Mutating a nanobody against a bacterial DUF2007 domain-containing protein

The starting design is a 123-residue nanobody set against a largely helical patch of a bacterial DUF2007 domain-containing protein. All structures and effects on binding described here are computed predictions, and none is measured in a laboratory.

Target: MAELVRTNDPVAISVVEGLLTSAEIPYEVADRNMSVLDGLIEVIKVRILVPDERAADARELMAEAELGDWLSG

Starting nanobody: EVQLVESGGGLVKPGGSLRLSCAASGFISRFKNLAWFRQAPGKEREFVSAILRSGITFYARSVKGRFTISRDNAKNSLYLQMNSLRAEDTAVYYCAAGNTALADFVYGDADYWGQGTLVTVSS

Numbering runs sequentially along each chain, without an antibody scheme. In the nanobody's CDR2 loop, Ile56 rests against target Leu19 and Ser22, Phe58 covers target Val15, Gly18 and Leu19, and Tyr59 makes a backbone hydrogen bond to target Ser14. In CDR3, Leu102 meets target Leu67, Ala103 meets target Trp70, and Val106 lies across target Val11 and Val15. Its neighbour Tyr107 sits against target Asp9 and Val11, hydrogen-bonding to the aspartate. From the framework, Phe47 touches target Val11, and Arg61 lies against the similarly charged target Arg32.

Each mutant is made from, and compared with, the best design so far, called the incumbent.

1. Lysine in place of Ala103, in CDR3, makes predicted binding stronger. The lysine keeps alanine's contact with target Trp70 and adds a salt bridge to target Asp69. A long hydrocarbon stem with a positive tip seems well suited to an aromatic ring next to an acid. This mutant becomes the incumbent.

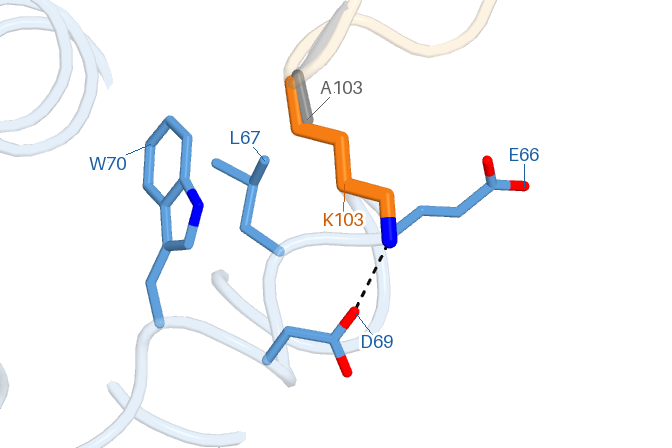
Lysine in place of Ala103, with the old side chain gray, the new one orange, and target Glu66, Leu67, Asp69 and Trp70 blue. These views use one predicted model apiece and draw its polar contacts as dashes; the text counts only contacts that most of the models share.

2. Next to the incumbent, the mutant with valine in place of Phe58 and alanine in place of Lys103 is predicted to bind worse. Valine keeps target Val15 but loses Gly18 and Leu19, while alanine gives up the salt bridge to target Asp69. Undoing the earlier gain could itself explain the decline, so valine's share is unclear.

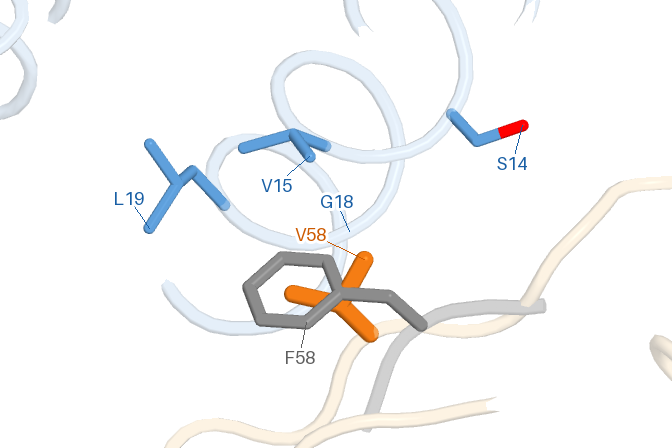
Valine in place of Phe58, beside target Ser14, Val15, Gly18 and Leu19.

3. For arginine in place of Thr57 together with phenylalanine in place of Tyr107, predicted binding is far lower. In the incumbent, Thr57 of CDR2 only grazes target Gly18, whereas Tyr107 hydrogen-bonds to target Asp9. The mutant cannot be placed reliably on the target, and this pairing does not separate the two mutations' effects.

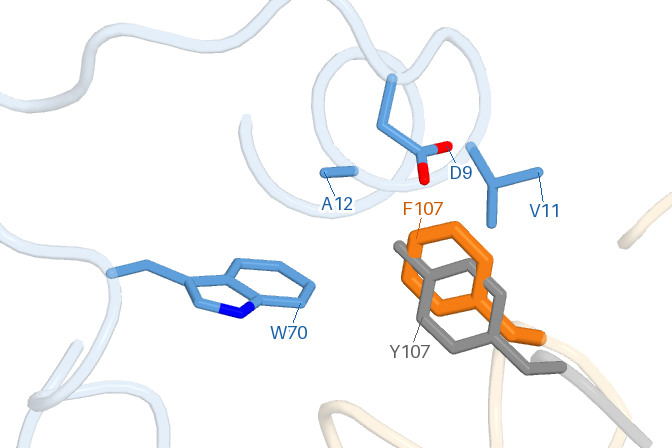
Phenylalanine in place of Tyr107, with target Asp9, Val11, Ala12 and Trp70.

4. Phenylalanine in place of Tyr107, on its own, appears highly detrimental to predicted binding. Again no dependable pose emerges. Phenylalanine keeps the ring and lacks only the hydroxyl, which suggests that the hydrogen bond to target Asp9 anchors CDR3. This mutation is enough to account for the previous result, leaving the effect of Arg57 unknown.

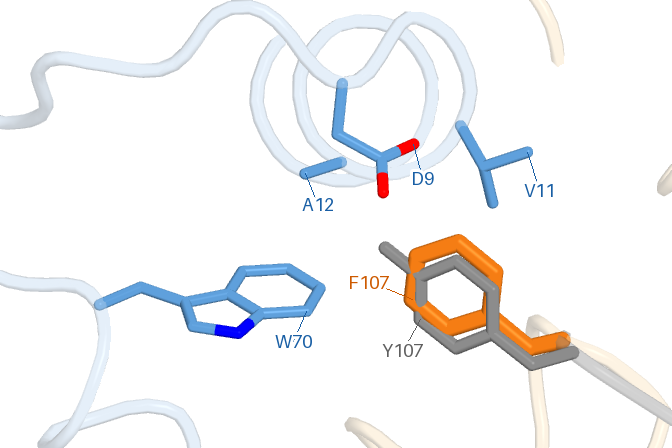
Phenylalanine in place of Tyr107, near target Asp9, Val11, Ala12 and Trp70.

5. With tyrosine in place of Phe58, the nanobody's computed affinity is far lower than the incumbent's. The phenylalanine ring lies on a nonpolar surface formed by target Val15, Gly18 and Leu19. An added hydroxyl may lack room or a hydrogen-bonding partner there, although the mutant's placement is too uncertain to tell.

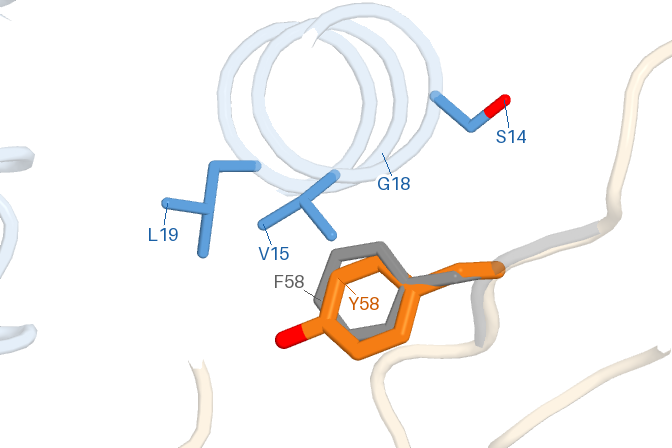
Tyrosine in place of Phe58, laid onto the earlier design's pose beside target Ser14, Val15, Gly18 and Leu19.

6. Alanine in place of Lys32, in CDR1, makes for an essentially unchanged binder in the prediction. The lysine only brushes target Glu66, and alanine has no lasting contact. Opposite charges that meet so loosely probably contribute little. The incumbent keeps Lys32.

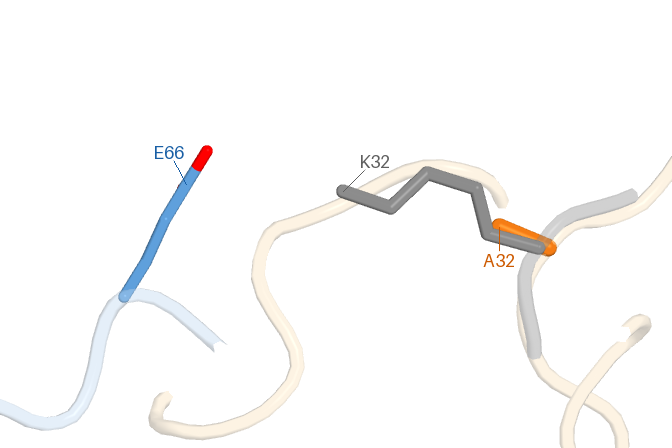
Alanine in place of the nanobody's Lys32, with target Glu66.

7. Proline in place of Ile56, in CDR2, strengthens modelled binding. Both residues rest against target Leu19 and Ser22, so the contacts do not explain the gain. Proline's ring restricts the backbone and may hold the loop in a shape that fits the target helix. The new incumbent carries Pro56 and Lys103.

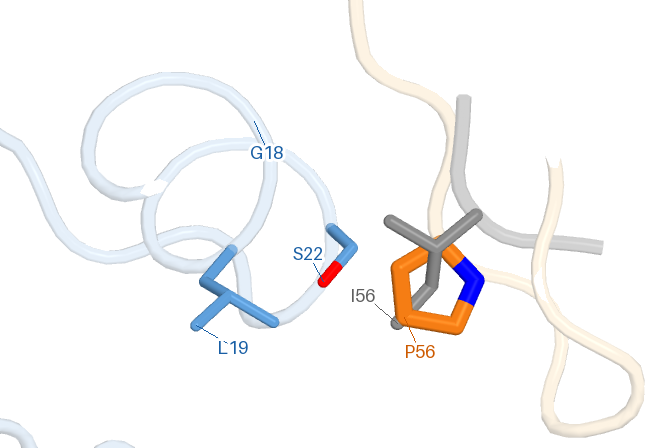
Proline in place of Ile56, beside target Gly18, Leu19 and Ser22.

8. Compared with this incumbent, the mutant with arginine in place of Tyr59 is expected to bind far worse. The backbone hydrogen bond to target Ser14 gives way to a faint touch. In CDR3, Leu102 also loses target Val15, its partner in the incumbent. A loss in another loop suggests that the charged side chain disturbs how the whole nanobody sits.

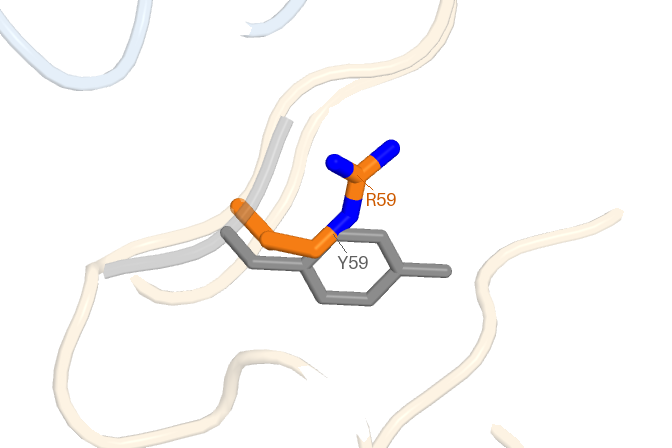
Arginine in place of Tyr59, with no target residue close enough to draw.

9. For proline in place of Thr100, in CDR3, computed binding is much lower. Neither residue holds a steady contact with the target, yet Pro56 in CDR2 loses its contact with target Leu19. The effect is presumably indirect: proline may force a backbone shape on CDR3 that shifts the interface.

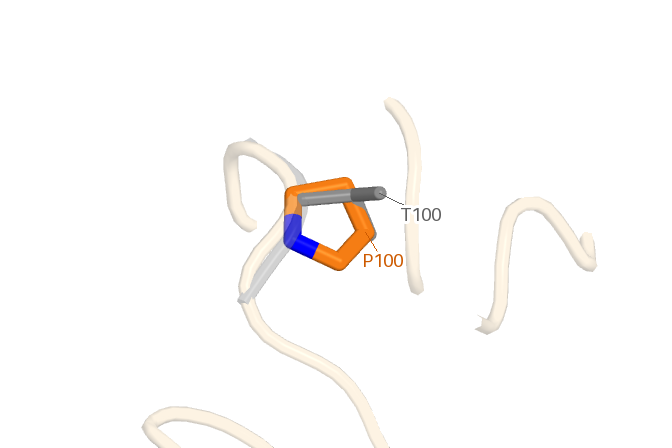
Proline in place of Thr100, with no target residue within drawing range.

10. Isoleucine in place of Pro56, combined with serine in place of Gly98, appears very harmful to modelled binding. Isoleucine touches target Leu19 and Ser22 as proline does, and CDR3 position 98 has no stable target contact either way. However, framework Phe47 loses target Val11. The reversion undoes an earlier gain, and serine may strain a backbone suited to glycine, but serine is not tested alone.

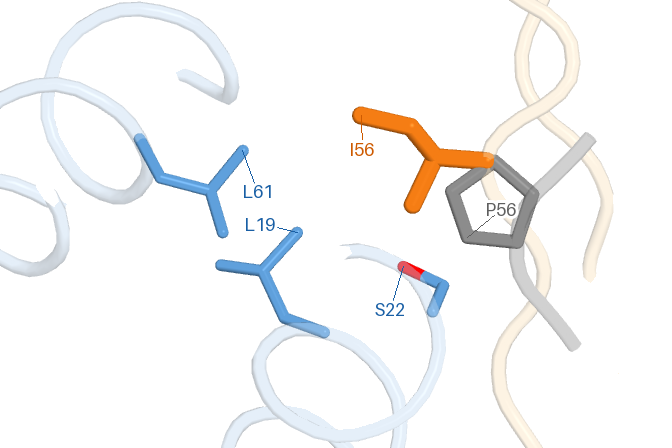
Isoleucine in place of Pro56, with target Leu19, Ser22 and Leu61.

11. With proline in place of Thr57, predicted affinity falls far below the incumbent's. A marginal contact with target Gly18 becomes an equally marginal one with Ser22, and the nanobody's Leu102 parts from target Val15. A second consecutive proline may distort CDR2, since backbone restraint helps only where it matches the bound shape.

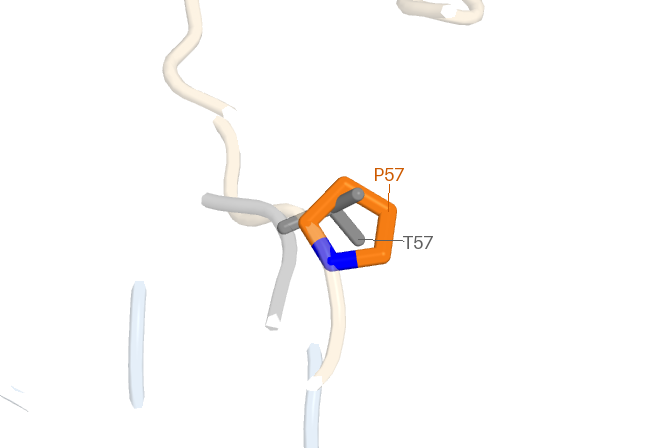
Proline in place of Thr57, with the old binder laid onto the new pose and no target residue near enough to draw.

12. Asparagine in place of Tyr59 makes for a far worse predicted binder. Like arginine, it loses the backbone hydrogen bond and only skims target Ser14. Both replacements are strongly polar, so the nonpolar bulk of tyrosine may help support this end of CDR2.

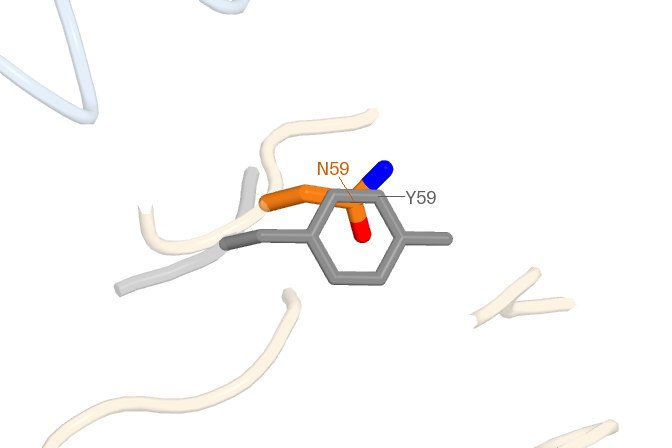
Asparagine in place of Tyr59, with no target residue close enough to show.

13. Isoleucine in place of Leu102 plus phenylalanine in place of Tyr107 makes predicted binding much weaker. In the incumbent these CDR3 positions engage target Val15, Asp9 and Val11, but the mutant has no trustworthy pose. Removing the Tyr107 hydroxyl is already very costly alone, so all that can be said of isoleucine is that it does not compensate.

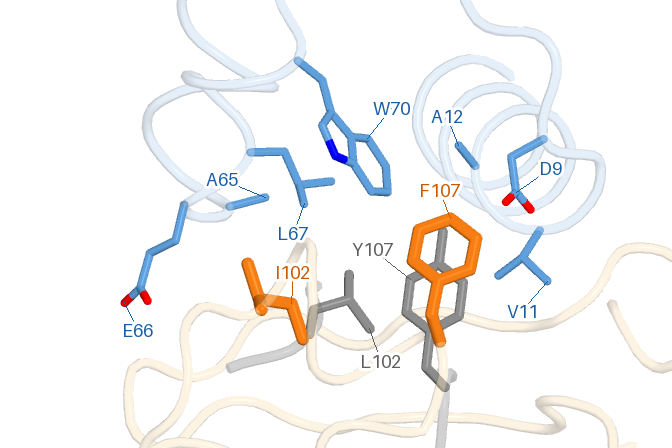
Isoleucine in place of Leu102 and phenylalanine in place of Tyr107, among target residues including Asp9, Val11, Leu67 and Trp70.

14. Next to the incumbent, the mutant with glutamine in place of Phe58 is modelled as binding worse. Glutamine keeps target Val15 and gains Ser14, but leaves Gly18 and Leu19. Its polar amide is probably a poorer partner for the target's valine than a hydrocarbon side chain is.

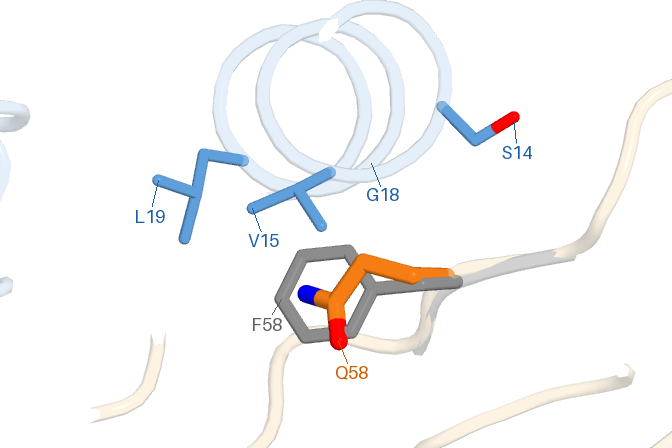
Glutamine in place of Phe58, beside target Ser14, Val15, Gly18 and Leu19.

15. For tyrosine in place of Phe58, now alongside Pro56, expected binding is again far lower. Where phenylalanine covers target Val15, Gly18 and Leu19, tyrosine yields no reliable arrangement. Seeing this in two backgrounds supports the inference that a hydroxyl on this ring fits badly.

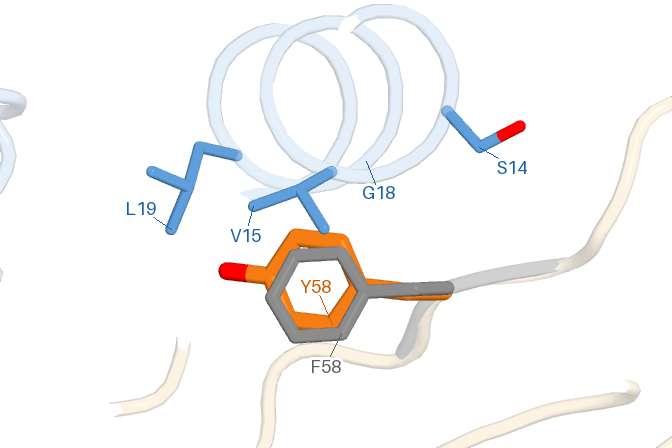
Tyrosine in place of Phe58, overlaid on the earlier design's pose with target Ser14, Val15, Gly18 and Leu19.

16. Isoleucine in place of Phe58, together with methionine in place of Tyr59, appears beneficial to predicted binding. Isoleucine meets target Ser14 and Val15, as glutamine does, but with a wholly nonpolar side chain. Methionine only grazes target Ser14, so the backbone hydrogen bond seems dispensable in this pairing. Hydrophobic character may be what matters at both positions, though neither mutation can be credited alone. Both are carried forward.

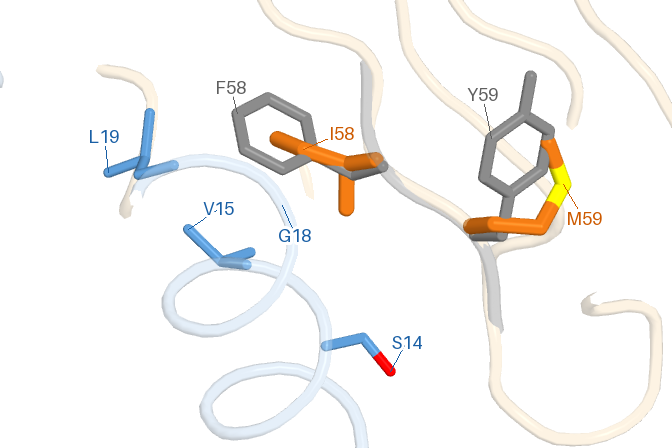
Isoleucine in place of Phe58 and methionine in place of Tyr59, with target Ser14, Val15, Gly18 and Leu19.

The best design overall carries Pro56, Ile58, Met59 and Lys103. Its interface is modelled with confidence, and it is predicted to bind far better than the starting nanobody.

Final nanobody: EVQLVESGGGLVKPGGSLRLSCAASGFISRFKNLAWFRQAPGKEREFVSAILRSGPTIMARSVKGRFTISRDNAKNSLYLQMNSLRAEDTAVYYCAAGNTALKDFVYGDADYWGQGTLVTVSS

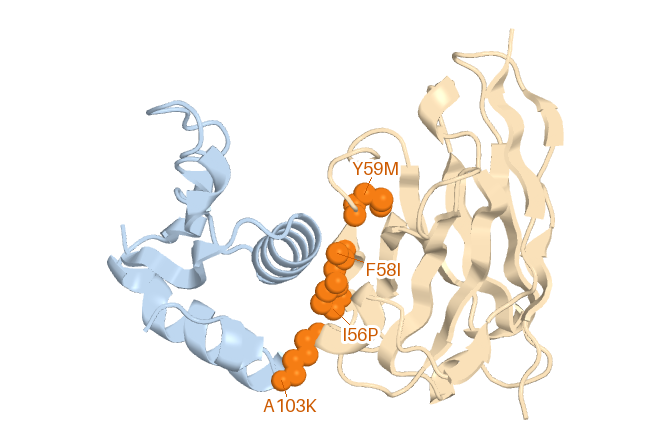
The whole final complex, with the target pale blue, the nanobody pale orange, and side chains that differ from the start as orange spheres.

Against this target, the predictions favor nonpolar cover for target Val11 and Val15, supplied by the nanobody's Phe47, Ile58, Leu102, Val106 and Tyr107. They also favor two polar links: tyrosine at 107 to hydrogen-bond with target Asp9, and lysine at 103 to pair with target Asp69 while lying against Leu67 and Trp70. In CDR2 they prefer proline at 56, facing target Leu19 and Ser22, and the hydrophobic pair of isoleucine and methionine at 58 and 59. They argue against removing the hydroxyl at nanobody position 107, against tyrosine or glutamine at 58, against arginine or asparagine at 59, and against proline at 57 or 100, even though those last two positions have little or no contact with the target.